# A minibinder against a Flavobacterium DUF4968 protein

A loop methionine, its flexible nonpolar side chain lying against both interface helices of the binder, marks this site on a DUF4968 domain-containing protein from Flavobacterium. Nearby target loops present isoleucine, tyrosine and leucine among aspartates and lysines. All structures and binding effects here are computed rather than measured, and may be mistaken.

Target sequence: MKKNYVLLLTMLLLSITMYSQDIDFKKGKVLADKKSVFDFDKRKMGSELSLFKLDTKTELIYIEINNNNTISYLDDDFVKIVFPKNEVTIESTLLIDKNFKEIIQLLFMNNVVDYNGTINQENLFLFKQRQNNRKI

Starting binder, 83 residues: DPDAGIPPITEEEFEAAFAEFAAEQGLEPDDDLDELATNLRVALRKFIRKNRNSPRYQKRMRSPNHKEIKKQLIKSLAAALIQ

Here is the predicted structure of the unmutated complex.
């Protein structure tokens, strides 16, 4: 009896700690768990994304899927993420298999951004240390 | 070298094939189409990574009709994404 209760409690606790935000693009807005967080603009046939402070044209985050004009040469592909106001640029080969929703989700999961669209400078710095791995 | 003698899939080839697919499907240029394009880039990259060492893939991509093969690959992946 006590083993079954402990197992159920353990499974419940594990389910709580595996939270991942639901990211969606609707009517010019980025939604996180159905809350509008950013304005967005997608460009260059889905290879560039700008995220703006809600209801403004102030760019907060820029994301580029960079393949150096060749899609089939996988070794030179990277994702570039720019935070203009924070003066941070990240170039990552670890994110190249992620779409924009998955990249934004990762920013929320690492507490780089919150539901108010605020960028946390300390968490951004830590995120950069983990992700910024493109040489040259 | 798995890529030896294989002409690359260029960004221009991707964009042309996707634009042709969108026209064939009657898809309007909007945020949903741009999202499909992003997802297709990811799907194509994953497909190439999975198949680049396959002798069948290499033979097809080295053939004289590789441009048509690339176009049909891109369109097939796009069709699978919109199912």

Each step mutates the parent, the best design so far. Mutations are always in the binder, and those made together share one outcome.

## Helix 2 and its neighbors

Step 1, V42Y/R49K, is predicted to weaken binding greatly. In the parent, Val42 rests against the target's Asp97 and Asn99, while Arg49 lies on target Leu74 and pairs with Asp97. The variant cannot be placed reliably, so its contacts are unknown. Tyrosine may be too bulky, and lysine keeps the charge but has less reach.

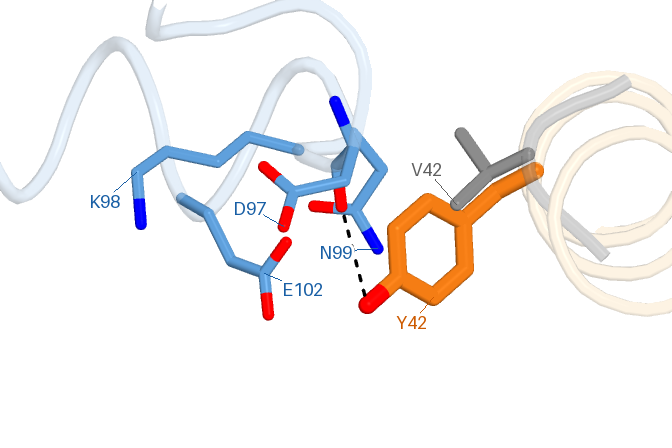
V42Y by target Asp97, Lys98 and Asn99, with the old side chain gray, the new one orange and target residues blue. Only one of the repeated predictions is pictured each time, with dashes for its possible hydrogen bonds; the text counts only contacts that most of the models share.

With E15G/F18S/E35Y/R52F in step 2, predicted affinity falls sharply and no dependable pose emerges. The parent's Glu15 and Phe18 cover target Met45, which glycine and serine are small for. Aromatic rings also cannot replace the salt bridges from Glu35 to target Lys42 and Lys101, or from Arg52 to target Asp75.

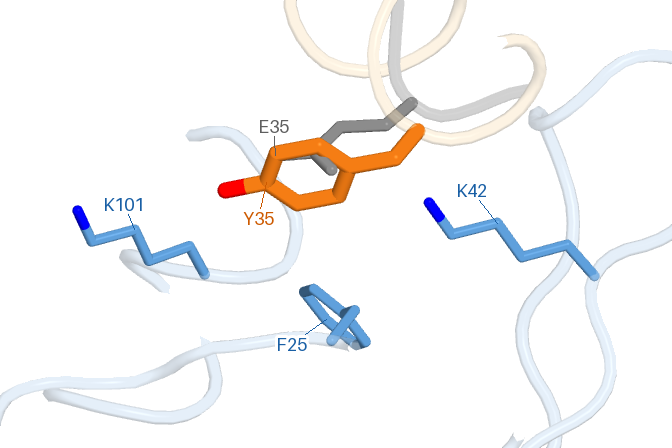
E35Y near target Phe25, Lys42 and Lys101.

Step 3, D3N/E15R/D34L/R45H, is predicted to bind far better and becomes the parent. Asn3 now touches target Tyr73, Arg15 adds a hydrogen bond to the backbone of target Lys44, and Leu34 reaches Met45 as well as Lys42 on the target. His45 stays against target Leu74 and Ile96 but gives up arginine's salt bridge to Asp77 and hydrogen bond to the Ile96 backbone. Binder Glu11 also loses its backbone bond to target Asn69. Better cover around the methionine plausibly helps outweigh these losses, though no mutation is tested alone.

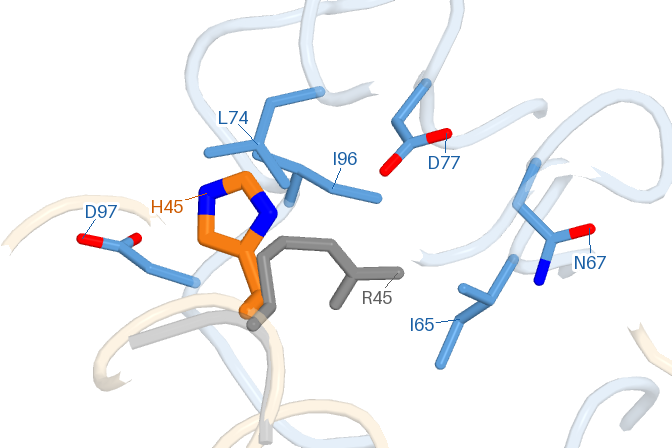
R45H among target Leu74, Asp77, Ile96 and Asp97.

P8T/I9L/L34R, step 4, is predicted to destabilize the complex severely, leaving the pose uncertain. The parent's Pro8 sits on target Thr70 and Tyr73, and Ile9 hydrogen-bonds through its backbone to target Ile71 and Ser72. Changing both may loosen this loop, while Arg34 would bring positive charge toward target Lys42.

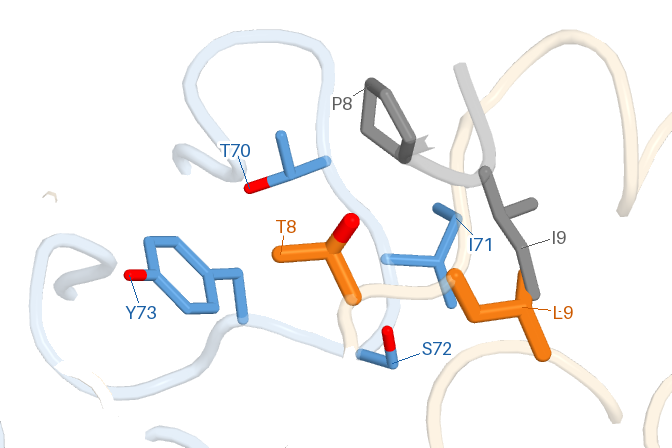
I9L and P8T along target Thr70, Ile71, Ser72 and Tyr73.

Predicted affinity rises with R49L/I69A/K70A in step 5, and all three mutations carry forward. Leu49 keeps the contact with target Leu74 without arginine's salt bridge to Asp97, suggesting that a nonpolar side chain suffices here. Binder Glu11 regains its backbone bond to target Asn69, while Arg52 slips off target Leu74. Positions 69 and 70, in helix 4, make no lasting target contact before or after, so any contribution is probably indirect.

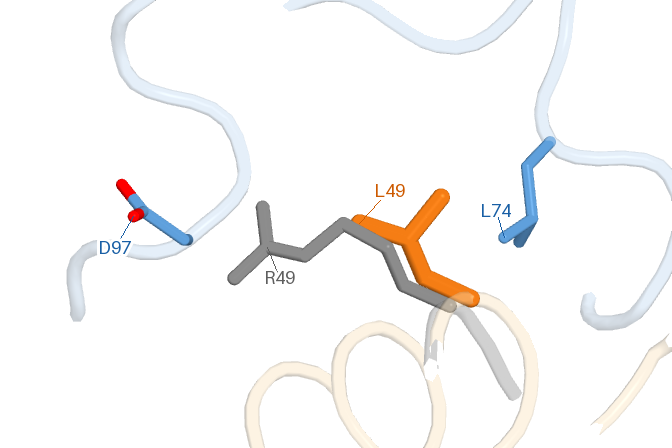
R49L beside target Leu74 and Asp97.

## The N-terminal loop, helix 1 and nearby contacts

Step 6, P8Y/E11L/R41H, is predicted to bind much worse, with no trustworthy pose. Leucine cannot form the side-chain hydrogen bond that Glu11 can offer target Asn67. Histidine is probably too short to copy Arg41's bonds to the backbone of target Lys44 and Met45, and tyrosine removes proline's restraint on the loop.

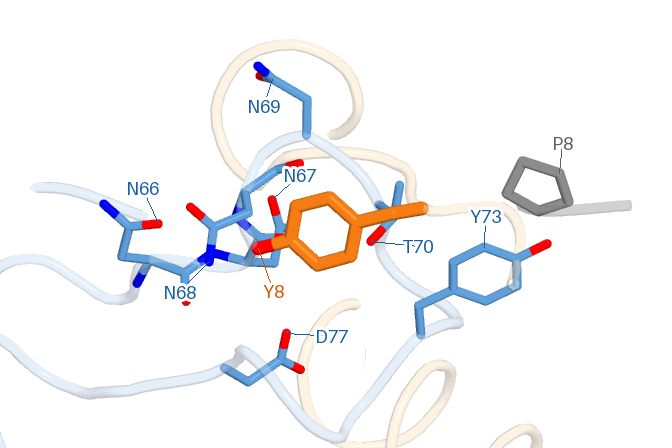
P8Y overlaid on the earlier pose, near target Asn67, Thr70 and Tyr73.

I6E/R15Y/R41Y, in step 7, is predicted to weaken binding drastically, and its placement is unresolved. Both parent arginines donate hydrogen bonds to the target backbone around Lys44, which rigid tyrosines may fail to reach. Glu6 adds charge where Ile6 makes a backbone hydrogen bond to target Tyr73.

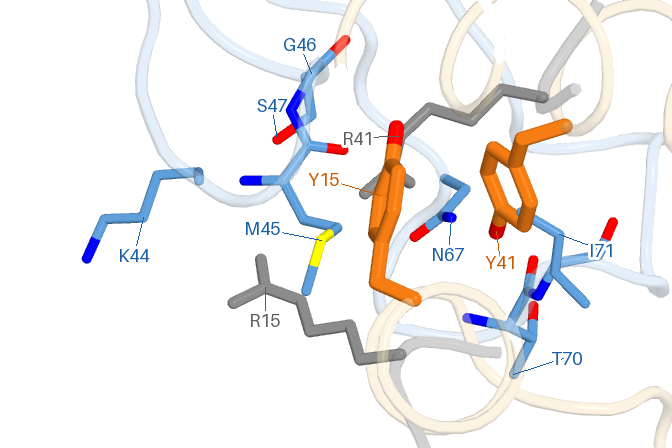
R41Y and R15Y overlaid on the earlier pose, around target Lys44, Met45, Gly46 and Ser47.

For step 8, E11N/F14L/R52G, predicted affinity drops steeply. No reliable structure shows why. Asparagine shortens position 11's reach toward target Asn67, leucine offers target Ile71 less surface than Phe14 does, and glycine removes the salt bridge to target Asp75.

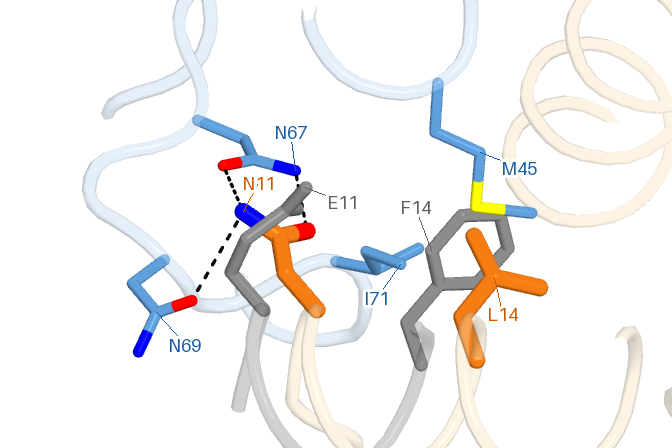
E11N and F14L near target Met45, Asn67, Asn69 and Ile71.

Step 9, E11Q/F18Y/D31T, is predicted to destabilize the complex greatly. Despite the modest chemical changes, the binder finds no clear pose. Gln11 keeps glutamate's length without its charge, Tyr18 adds a hydroxyl near target Met45, and Thr31 replaces an aspartate that touches target Phe40 and Lys42. Any of these could be responsible.

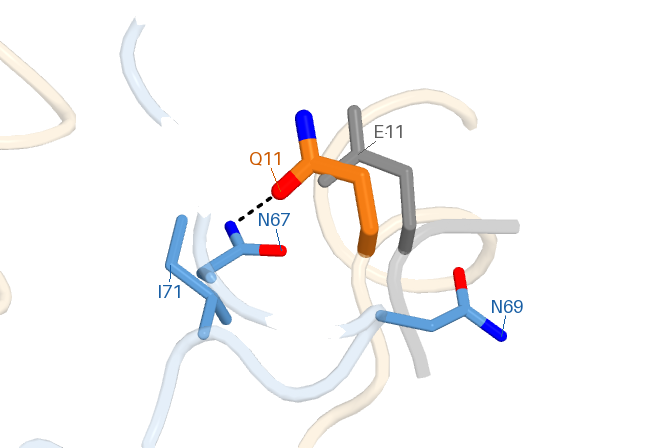
E11Q beside target Asn67, Asn69 and Ile71.

N3D/E11D/D31S is predicted to bind far worse in step 10, again without a credible pose. Asp11 keeps the charge but is shorter, so reach toward target Asn67 may matter. However, Asp3 also puts charge by target Tyr73, and Ser31 removes it near target Lys42.

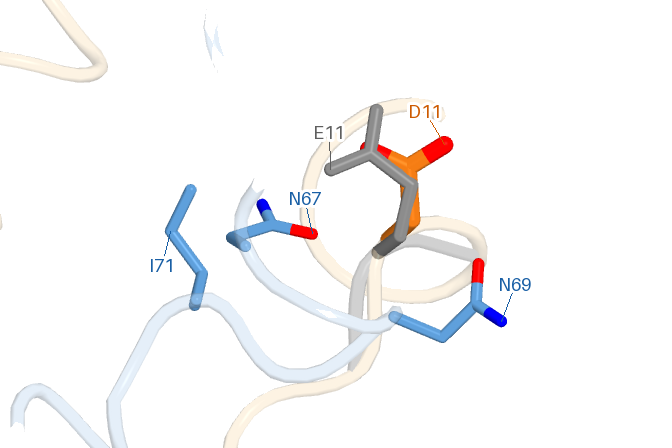
E11D overlaid on the earlier pose, by target Asn67, Asn69 and Ile71.

In step 11, F14E/R15H/E35Q/I48V is predicted to weaken binding severely, and the new contacts cannot be read. Glu14 would put an acid against nonpolar target Ile71, and Gln35 cannot keep the salt bridge to target Lys101. His15 and Val48 shorten side chains that reach target Lys44 and Leu74, respectively.

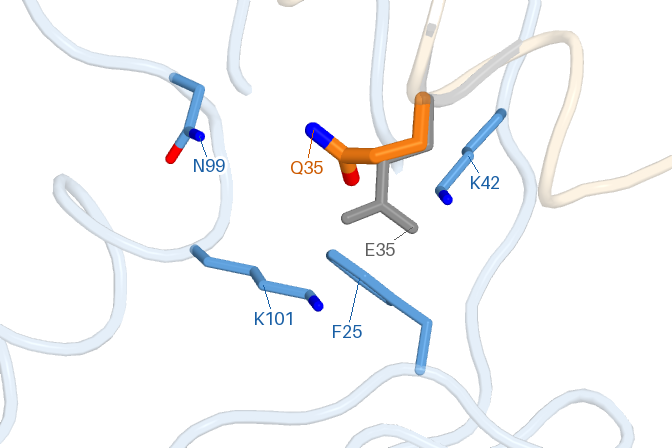
E35Q overlaid on the earlier pose, near target Lys42, Asn99 and Lys101.

## The periphery and the central helix

Step 12, S54T/A80Q, is predicted to stabilize the complex and gives the next parent. Position 54 lies in a loop and position 80 in helix 4. Neither holds a steady target contact before or after, so the contacts do not explain the gain.

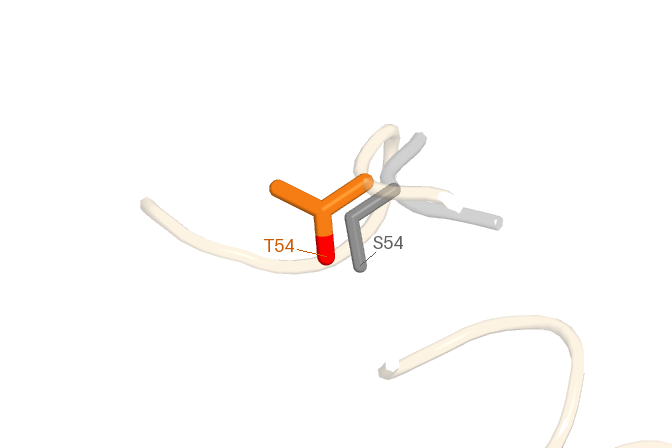
S54T, with no target residue close enough to draw.

Predicted affinity falls a long way with R15T/V42T/L44A in step 13, and the pose is undetermined. Thr15 probably cannot reach the backbone of target Lys44, and Ala44 withdraws most of the side chain that meets target Ile71. Thr42 keeps valine's shape but adds polarity against target Asp97, Lys98 and Asn99.

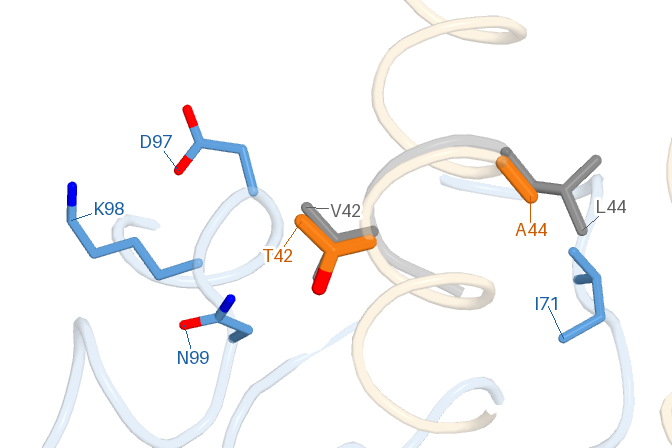
V42T and L44A with target Ile71, Asp97, Lys98 and Asn99.

Step 14, R15E/F18L/H45R, is predicted to bind worse. Glu15 and Leu18 still touch target Met45, but the hydrogen bond to the Lys44 backbone is gone. Arg45 restores the salt bridge to target Asp77 and bonds to the Leu74 backbone, and binder Glu11 gains packing on target Asn67. Meanwhile binder Glu35, Val42 and Lys46 lose their links to target Lys42, Lys98 and Asp97, respectively. The recovered charge pair apparently does not cover these losses.

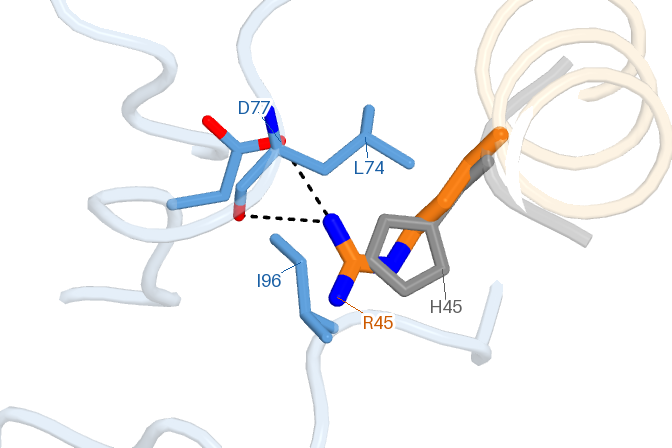
H45R beside target Leu74, Asp77 and Ile96.

N3D/A37M/T38S, step 15, is predicted to destabilize the complex heavily and yields no reliable pose. The parent's Ala37 meets target Met45, where a larger residue may not fit. Thr38 bonds to the backbone of target Gly46 and nestles against Asn99 and Phe100; serine keeps the hydroxyl but lacks the methyl. The charge at position 3 could also contribute.

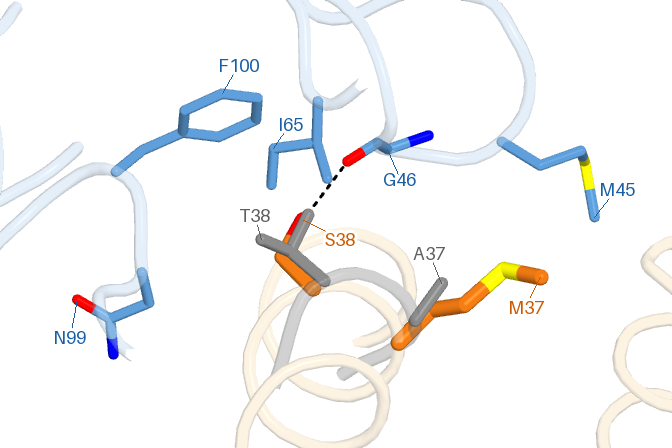
T38S and A37M among target Met45, Gly46, Asn99 and Phe100.

## The flanks of the site

With E35W/I48Q, step 16 is predicted to bind much worse, and the binder's position is unclear. Tryptophan cannot make Glu35's salt bridges to target Lys42 and Lys101. Glutamine puts a polar group where Ile48 lies against target Ser72 and Leu74, probably a poorer match for the leucine.

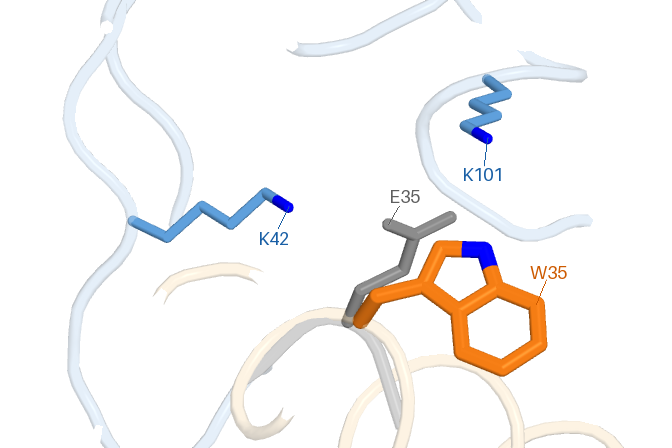
E35W overlaid on the earlier pose, by target Lys42 and Lys101.

Step 17, P8F/K46N, is predicted to weaken binding greatly. Phe8 still lies on target Thr70 and Tyr73, but the shorter Asn46 only grazes target Asp97. Binder Ile6 loses its backbone bond to target Tyr73, and Val42 its contact with target Lys98. Proline may therefore matter for loop shape, though the lost lysine could equally be the cause.

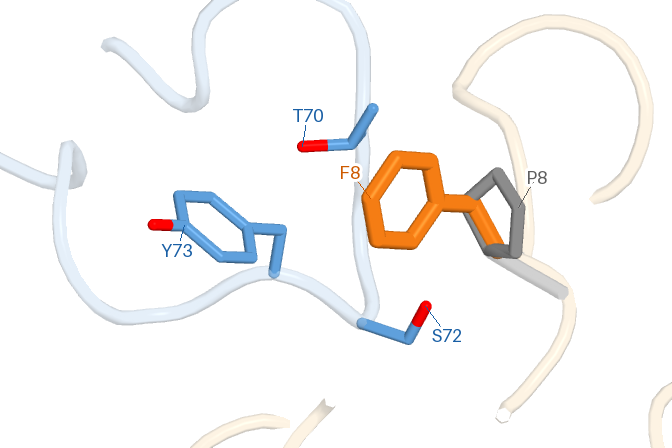
P8F against target Thr70, Ser72 and Tyr73.

Predicted affinity plunges in step 18 with I9H/F18I/D31W/I48S, and no pose is well supported. His9 and Ser48 replace nonpolar contacts along target Ile71, Ser72 and Leu74 with more polar groups. Ile18 reshapes the cover over target Met45, while Trp31 may crowd target Phe40.

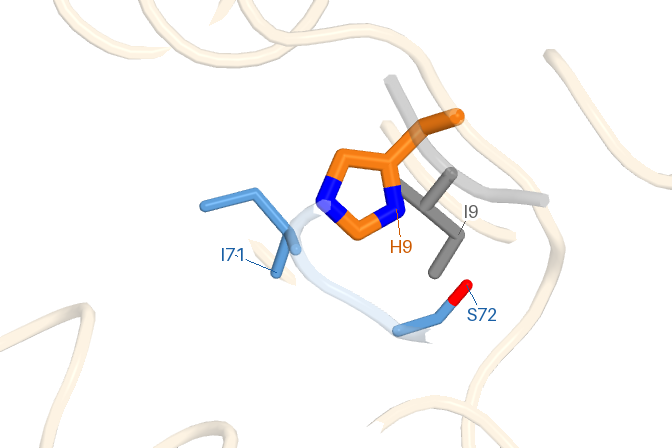
I9H overlaid on the earlier pose, beside target Ile71 and Ser72.

Step 19, N3D/R15Q/H45R, is predicted to bind far worse. Arg45 pairs with target Asp77 and bonds to the backbone of Asn66 and Ile96. However, Gln15 keeps only the contact with target Met45, losing the Lys44 backbone bond, and binder Asp31 loses its bond to target Lys42. Binder Asp3, still on target Tyr73, and Asp1 both sit near target Asp75, suggesting repulsion.

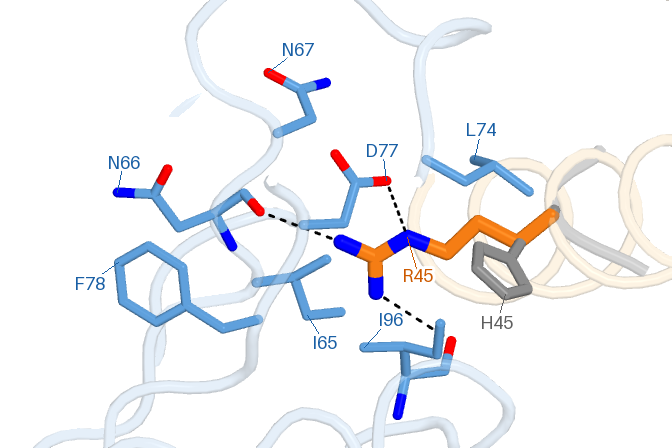
H45R among target Asn66, Leu74, Asp77 and Ile96.

## What the target wants

The best design comes from step 12 and is predicted to bind far better than the start, with a confidently modelled interface. It carries D3N/E15R/D34L/R45H/R49L/S54T/I69A/K70A/A80Q.

Final binder: DPNAGIPPITEEEFRAAFAEFAAEQGLEPDDDLLELATNLRVALHKFILKNRNTPRYQKRMRSPNHKEAAKQLIKSLAAQLIQ

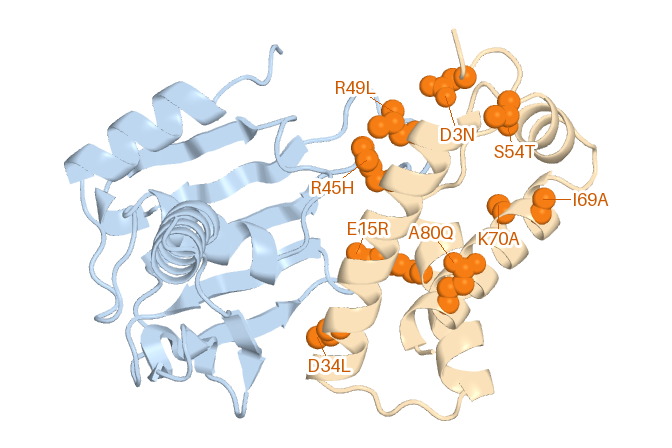
The final complex, with the target pale blue, the binder pale orange and side chains that differ from the start as orange spheres.

Because every step combines mutations, preferences at single positions remain inferences. The predictions favor nonpolar cover for target Met45 from binder Phe18, Leu34 and a small Ala37, with Arg15 and Arg41 donating hydrogen bonds to that loop's backbone. Binder Thr38 and Val42 supply compact side chains by target Asn99.

Along the target loop from Asn67 to Asp75, they favor binder Pro8, the backbone bonds of Ile6 and Ile9, and a full-length acid at Glu11. Binder Phe14 and Leu44 cover target Ile71, while His45, Ile48 and Leu49 cover target Leu74. The retained charge pairs join binder Glu35 to the target's Lys42 and Lys101, and binder Arg52 to target Asp75.

The predictions argue against an acid at binder position 3, against shortening either arginine at 15 or 41, and against shrinking or polarizing the nonpolar contacts. Salt bridges from binder positions 45 and 49 appear dispensable, and restoring the one at 45 does not rescue designs that give up Arg15.